# Fitting a minibinder to a response regulator

The site on this Burkholderiaceae response regulator posed a mixed chemical problem: exposed hydrophobic side chains lay beside charged groups and loop backbone. A binder had to cover the former without leaving the latter short of polar partners.

Target sequence: MRVLIVDDHDLFRAGLALLLREFFPNIELLHASTLSQGVKHALGEFLHIVFLDLDFPDGHGCGALAKLKESRPSLPVIVISADESVETIGRCIELRAMGYVPKLSPPEALHAAISAVLAGACSCPLPASRGSGVTWARTRLR

Starting 64-residue minibinder: SRAEDEAASYLMAVRFELRNGKDPEAAERGLREGLERLKNSGVSEDFYESFLERAEEIFRELAQ

Structure prediction before any mutation:
């Protein structure tokens, strides 16, 4: 499985890579530290999943998300972000993200998001603030 | 922000150490370092409260 991580924070990106290798020992990881590098890799590489941060010094990841889904609509993009607001999650769903993982989430949320996307479903866990459960979009792939 | 990403990194490191059956005292120390950096960083009150909620979840799990 080949996965691209697009995040401008080296320490967080390294920690995410360690968790992914623990969950999926045969995972191949590519790294991008800027939005432009991330888009270039995502359009030029064979990838199963893209993890995309939203908060960059030079722009917002929703623009990159929109570009990727326009150019490669079947490439799953999982957003990973410090923003836990319903508004931002909803916007990413509207832009056709296949998942959303808050950066403060427990590791099980990350594993669940990847597993859902690999099974051809969407993964969009709601923050545990006012609901009793997680709403998952189980849209068929075909 | 960089401060939010750094705090998230400390939280992730704490969770990784606990999953590998490592020193709970080191895990608590890392979590307190994340909190301390967050106080001095000017992050939003909402992010700080979210971090505290995650920290409380971890401490509850350790108490079991």
């Amino acid at each position: 499985m080949r996965v691209l991580i697009v995040d401008d924070h080296d320490l967080f990106r390294a920690g995410l890579a360690l968790l992914l290798r623990e969950f999926f020992p045969n995972i191949e990881l590519l790294h991008a530290s800027t939005l432009s590098q991330g888009v270039k890799h995502a359009l030029g590489e064979f990838l199963h999943i893209v993890f995309l941060d939203l908060d960059f010094p030079d722009g917002h990841g929703c623009g990159a998300l929109a570009k990727l889904k326009e150019s490669r609509p079947s490439l799953p993009v999982i957003v990973i972000s410090a923003d836990e607001s319903v508004e931002t999650i909803g916007r990413c769903i509207e832009l056709r993200a296949m998942g959303y993982v808050p950066k403060l989430s427990p590791p099980e949320a990350l594993h669940a998001a990847i597993s859902a996307v690999l099974a051809g479903a969407c993964s969009c866990p709601l923050p545990a603030s006012r609901g009793s459960g997680v709403t998952w979009a189980r849209t068929r792939l075909r | 922000s960089r401060a939010e990403d750094e705090a998230a990194s400390y939280l992730m490191a704490v969770r990784f150490e606990l999953r590998n059956g490592k020193d709970p005292e080191a895990a608590e120390r890392g979590l307190r370092e994340g909190l301390e950096r967050l106080k001095n960083s000017g992050v939003s009150e909402d992010f700080y409260e979210s971090f505290l909620e995650r920290a409380e979840e971890i401490f509850r799990e350790l108490a079991q």

All structures and effects on binding were computational predictions, not measurements. Each variant was made from the baseline, the best design up to that point, and compared with it.

## Helix 1 and the face it covers

Predicted binding after R15T and R19A was worse than that of the starting baseline. Binder Arg15 had hydrogen-bonded to the backbone of target Leu104 and Ser105, while binder Arg19 formed salt bridges with target Glu22 and Glu108. The shorter replacements probably could not reach these partners, although the variant could not be placed reliably.

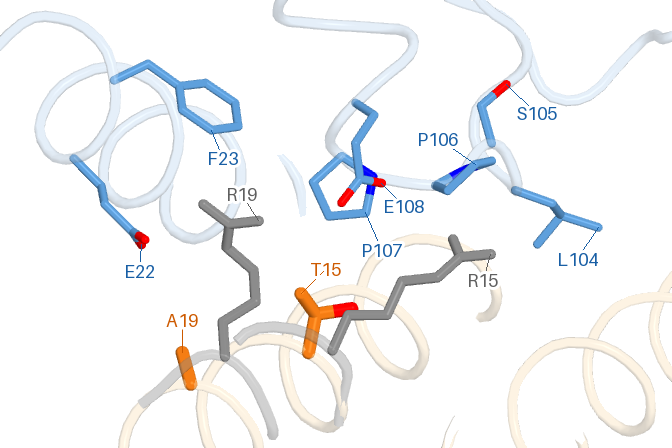
R15T and R19A overlaid on the baseline pose near target Glu22, Leu104 and Glu108, with old side chains gray, new ones orange and target residues blue. Dashes in these pictures mark polar contacts in a single prediction; the description keeps to bonds found in a majority of the models.

With E6R and S9N introduced, the computed verdict was impaired binding. Binder Glu6 had only grazed target His9, whereas binder Ser9 lay against target Leu11 and hydrogen-bonded to the backbone of target Phe12. Asparagine may have fitted that spot poorly, but the new contacts were uncertain and either mutation could have been responsible.

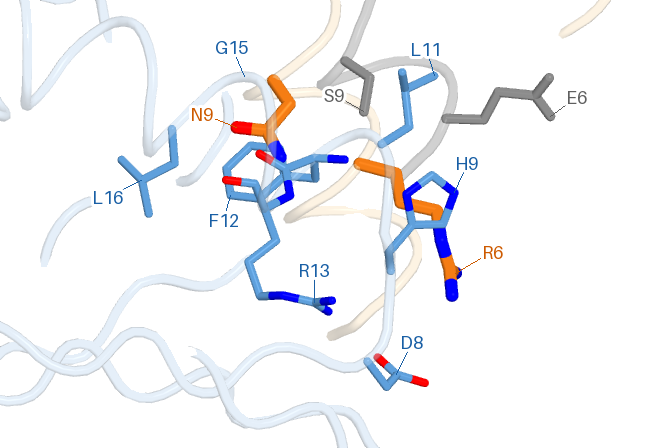
E6R and S9N overlaid on the baseline pose near target His9, Leu11 and Phe12.

The M12Y and R15A variant showed greatly reduced predicted binding. Binder Met12 had nestled among target Phe12, Gly15, Leu16 and Leu19. A rigid tyrosine may have crowded that patch, while alanine could not supply the side-chain hydrogen bonds of binder Arg15. No dependable pose emerged.

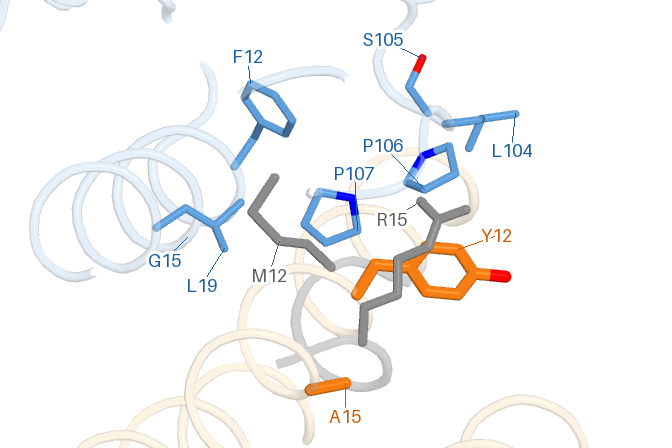
M12Y and R15A with target Phe12, Gly15, Leu19 and Leu104.

Modelled binding after S9M and F47I was worse than the baseline's. The binder lost both the small Ser9 beside target Leu11 and the Phe47 ring, which reached from helix 3 to target Leu104. Crowding at one site or looser packing at the other was plausible, but the geometry remained unresolved.

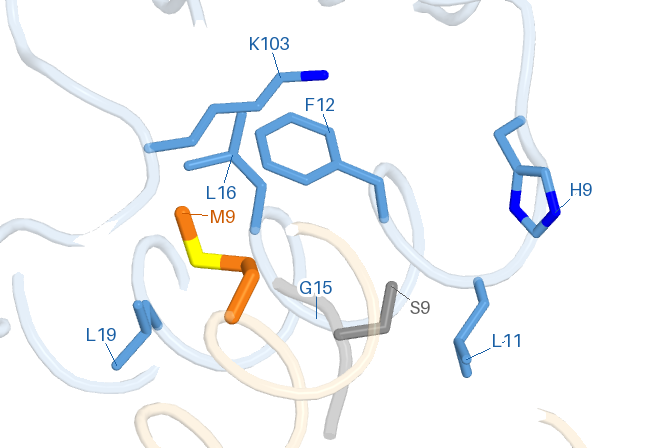
S9M with target His9, Leu11 and Phe12.

When E6L and M12I were introduced, the prediction was severe impairment. Binder Glu6 had been peripheral, whereas binder Met12 occupied the target's hydrophobic patch. Isoleucine branches close to the backbone and may not follow a surface as flexible methionine does, though no reliable structure or single mutation tested this idea.

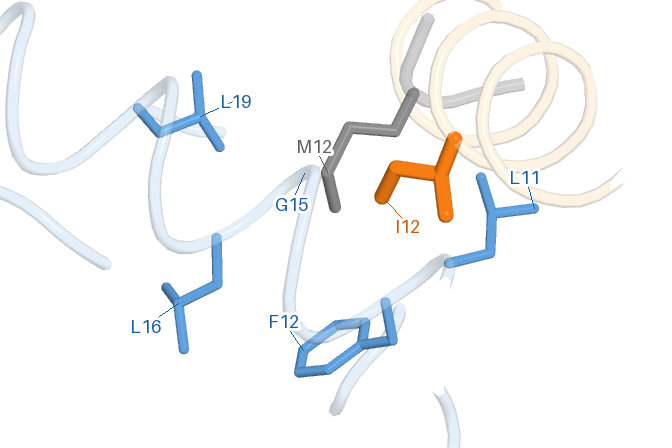
M12I with target Phe12, Gly15, Leu16 and Leu19.

The A8K and L11M variant showed much weaker computed binding. Binder Ala8 had sat against target Phe12 and Lys103, and binder Leu11 against target Leu104. The new arrangement was uncertain, but lysine would have brought bulk and positive charge next to the target's own lysine.

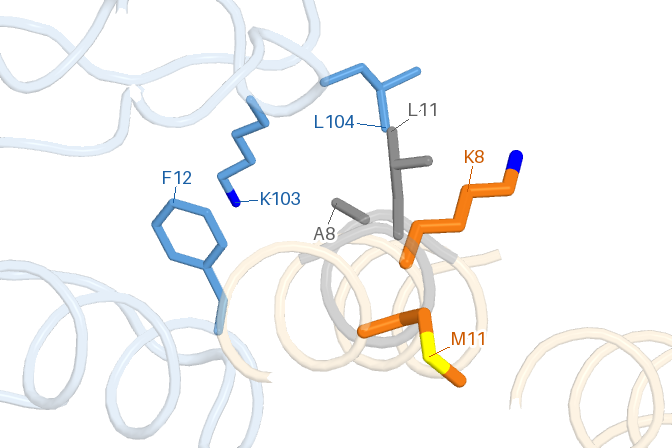
A8K and L11M with target Phe12, Lys103 and Leu104.

## The binder's N-terminal turns

Binding after D5Y and E6S was predicted to fall below the baseline's. Binder Asp5 had formed a salt bridge with target Lys103 despite lying near target Asp8 and Asp53. Removing two acids should have eased repulsion, so the lost bridge or tyrosine's bulk may have outweighed that relief. The new contacts could not be assigned.

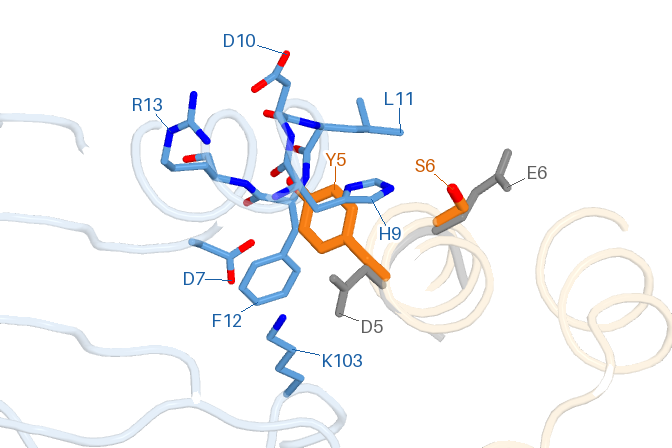
D5Y and E6S overlaid on the baseline pose near target His9, Phe12 and Lys103.

With R2H and S9M, the modelled verdict was a large impairment. Binder Arg2 had merely brushed target His9, and methionine again removed the hydroxyl of binder Ser9. Both variants carrying S9M lacked a trustworthy pose, which suggested a poor fit without isolating the cause.

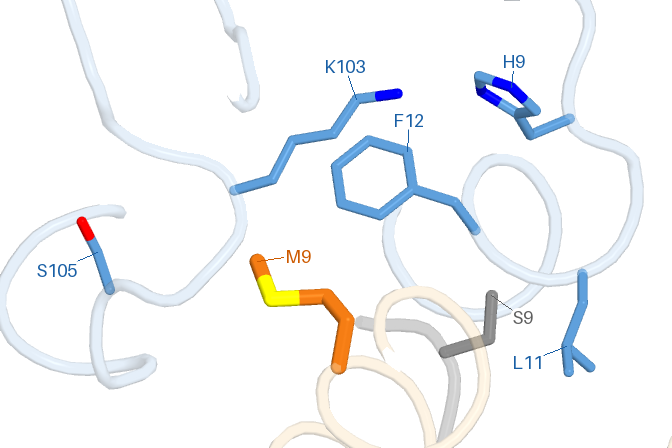
S9M with target His9, Leu11, Phe12 and Lys103.

The D5E and R15V variant showed sharply reduced predicted binding. Glutamate kept the charge of binder Asp5 but may have misplaced it relative to target Lys103, while valine could not reproduce arginine's hydrogen bonds to the target loop. The variant's placement was uncertain, and the starting design remained the baseline.

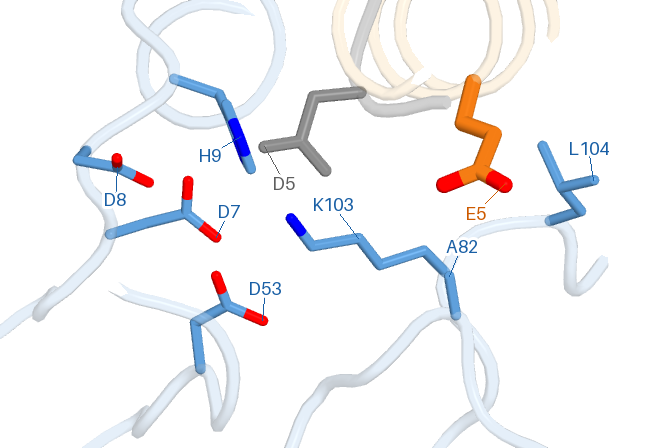
D5E with target Asp8, Asp53 and Lys103.

## Helix 3 and the far end of helix 1

Predicted binding after F16V and S50R was far better than the baseline's, and both mutations were carried forward. Binder Phe16 had rested on target Leu18; the smaller valine met target Gly15 and Leu19 instead. On helix 3, binder Ser50 had scarcely reached target Glu84, whereas arginine lay against it and formed a salt bridge.

Elsewhere, binder Arg2 gained a salt bridge to target Asp8 and a backbone hydrogen bond to target Asp55. Binder Ala13 met target Leu11, while binder Met12 lost target Leu16. These changes suggested that helix 1 had resettled, but neither mutation could be credited alone.

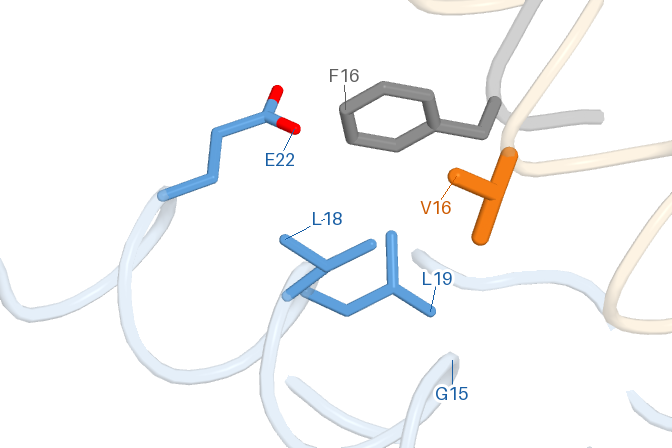
F16V with target Gly15, Leu18 and Leu19.

When L11Y and R19N were added to this new baseline, the computed verdict was impairment. Binder Tyr11 kept leucine's contact with target Leu104, hydrogen-bonded to its backbone and reached target Ser105. However, binder Arg15 lost its hydrogen bonds to that loop, and binder Asn19 touched target Leu19 without arginine's bridge to target Glu22. These losses apparently outweighed the added packing.

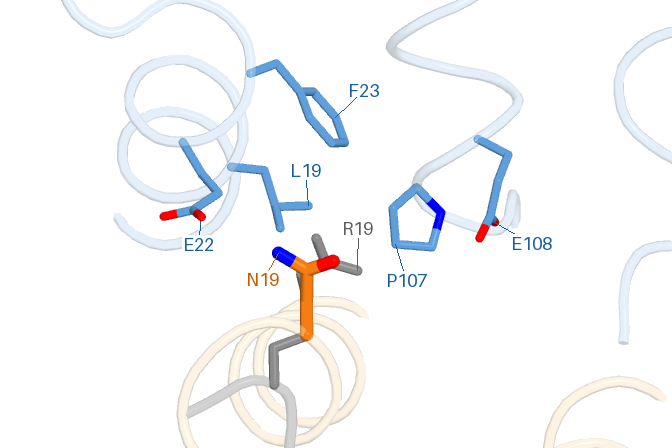
R19N with target Leu19, Glu22 and Glu108.

The V16A and F47Y variant showed much poorer modelled binding. Binder Ala16 kept valine's partners and added target Leu18, while binder Tyr47 kept target Leu104 and added target Ala82. The contacts did not explain the decline, a reminder that touching more residues need not mean fitting better.

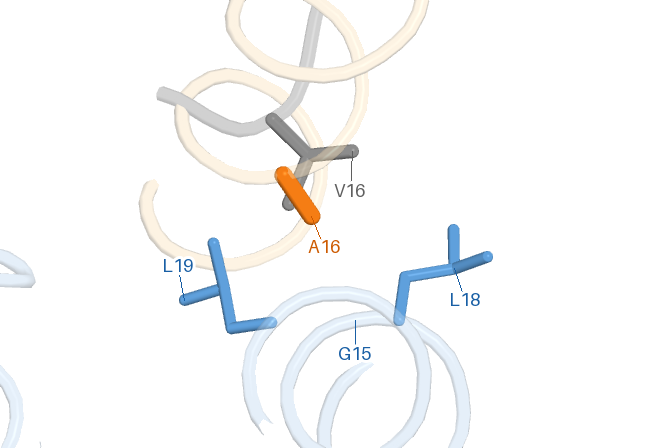
V16A with target Gly15, Leu18 and Leu19.

Expected binding after A8D and F51T was far worse than the baseline's. Binder Ala8 had touched target Lys103, and binder Phe51 had covered target Leu104. No reliable pose was found. Variants with either charge at binder position 8 had now fared badly, hinting at limited room, although losing the aromatic ring could also have mattered.

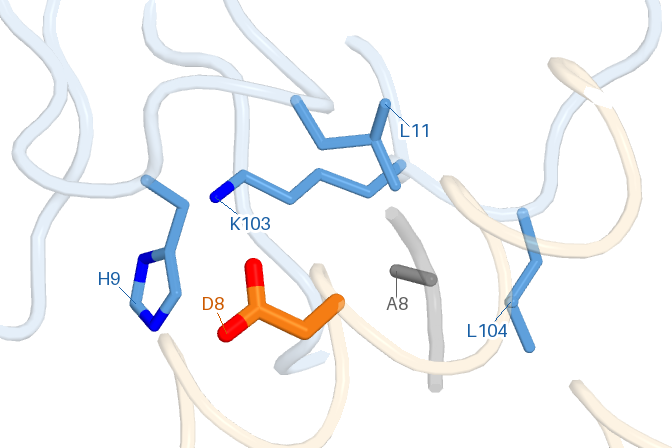
A8D overlaid on the baseline pose near target Lys103 and Leu104.

With V16E and R50E, the predicted verdict was a steep loss of binding. One glutamate replaced the valine against target Gly15 and Leu19, and the other reversed the charge facing target Glu84. Charge burial and repulsion were both plausible, though the new contacts were undetermined.

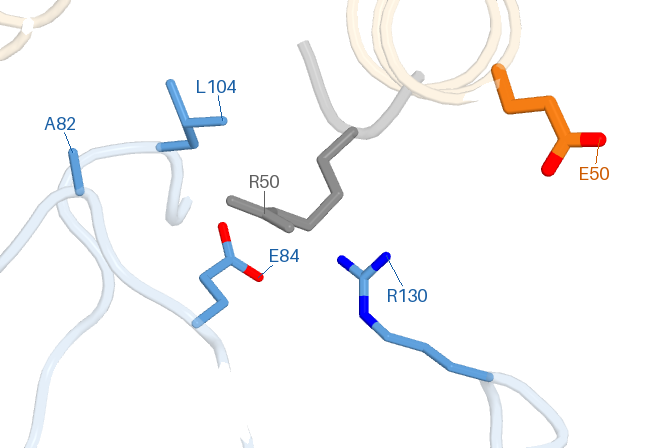
R50E overlaid on the baseline pose near target Ala82, Glu84 and Leu104.

## The rim of the interface

The R19Y and E53D variant showed reduced computed binding. Binder Tyr19 lay against target Leu19, Glu22 and Phe23, but lacked arginine's salt bridge to that glutamate. Binder position 53 made no lasting contact before or after, so the lost charge pair seemed the likelier explanation.

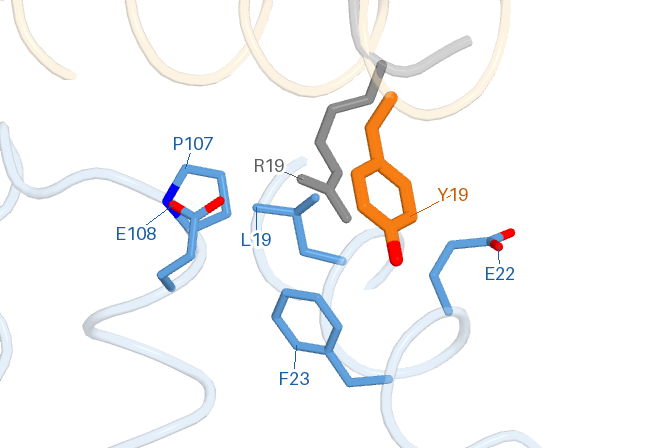
R19Y with target Leu19, Glu22 and Phe23.

Modelled binding after R2E and S9D was worse than the baseline's. Binder Glu2 lost arginine's links to target Asp8 and Asp55 and only skimmed target His9. Binder Asp9 hydrogen-bonded to that histidine but gave up serine's contact with target Phe12. Extra negative charge probably suited this acidic region poorly.

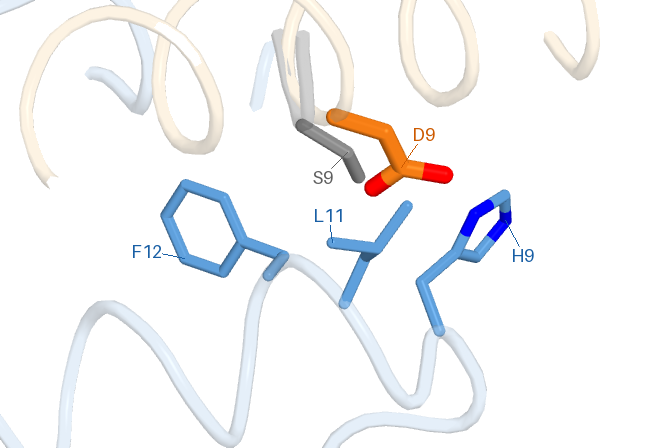
S9D with target His9, Leu11 and Phe12.

When N20R and G34A were introduced, the predicted verdict was improvement, and both were kept. Neither binder position had made steady contact with the target, and afterward Arg20 only grazed target Leu18. Elsewhere, binder Tyr10, Met12 and Phe47 gained contacts with target Leu11, Leu16 and Ala82, respectively. Alanine favors helices more than glycine does and may have steadied helix 2, but direct contacts at the mutated positions did not explain the gain.

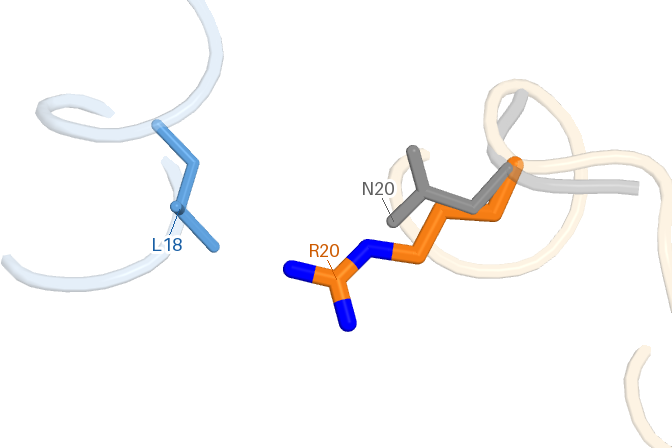
N20R with target Leu18.

## The whole interface

The best design combined F16V, N20R, G34A and S50R. Its interface was modelled with confidence, and its predicted binding was far better than that of the starting design.

Final sequence: SRAEDEAASYLMAVRVELRRGKDPEAAERGLREALERLKNSGVSEDFYERFLERAEEIFRELAQ

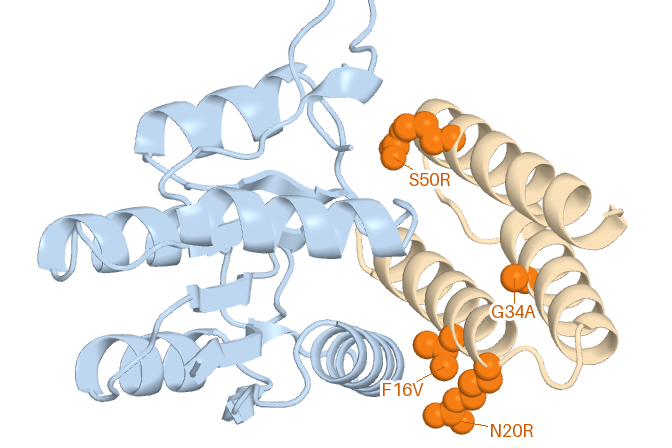
The final complex, with the target pale blue, the binder pale orange and the side chains changed by F16V, N20R, G34A and S50R as orange spheres.

The predictions favored a closely fitted, mostly hydrophobic center. On the binder, that meant small residues at Ala8 and Ser9, flexible Met12 and compact Val16 against the target helix, and Leu11, Phe47 and Phe51 around target Leu104.

Around that center, they favored long, positive side chains: binder Arg2 for target Asp8, binder Arg19 for target Glu22 and Glu108, and binder Arg50 for target Glu84. Binder Arg15 and Arg54 supplied hydrogen bonds to the target backbone around Leu104, while acidic binder Asp5 paired with target Lys103.

Because mutations came in pairs, these individual preferences remained inferences. Taken together, the predictions argued against adding bulk or charge to the center, introducing acids opposite the target's acids, and trading arginine's polar bonds for packing alone.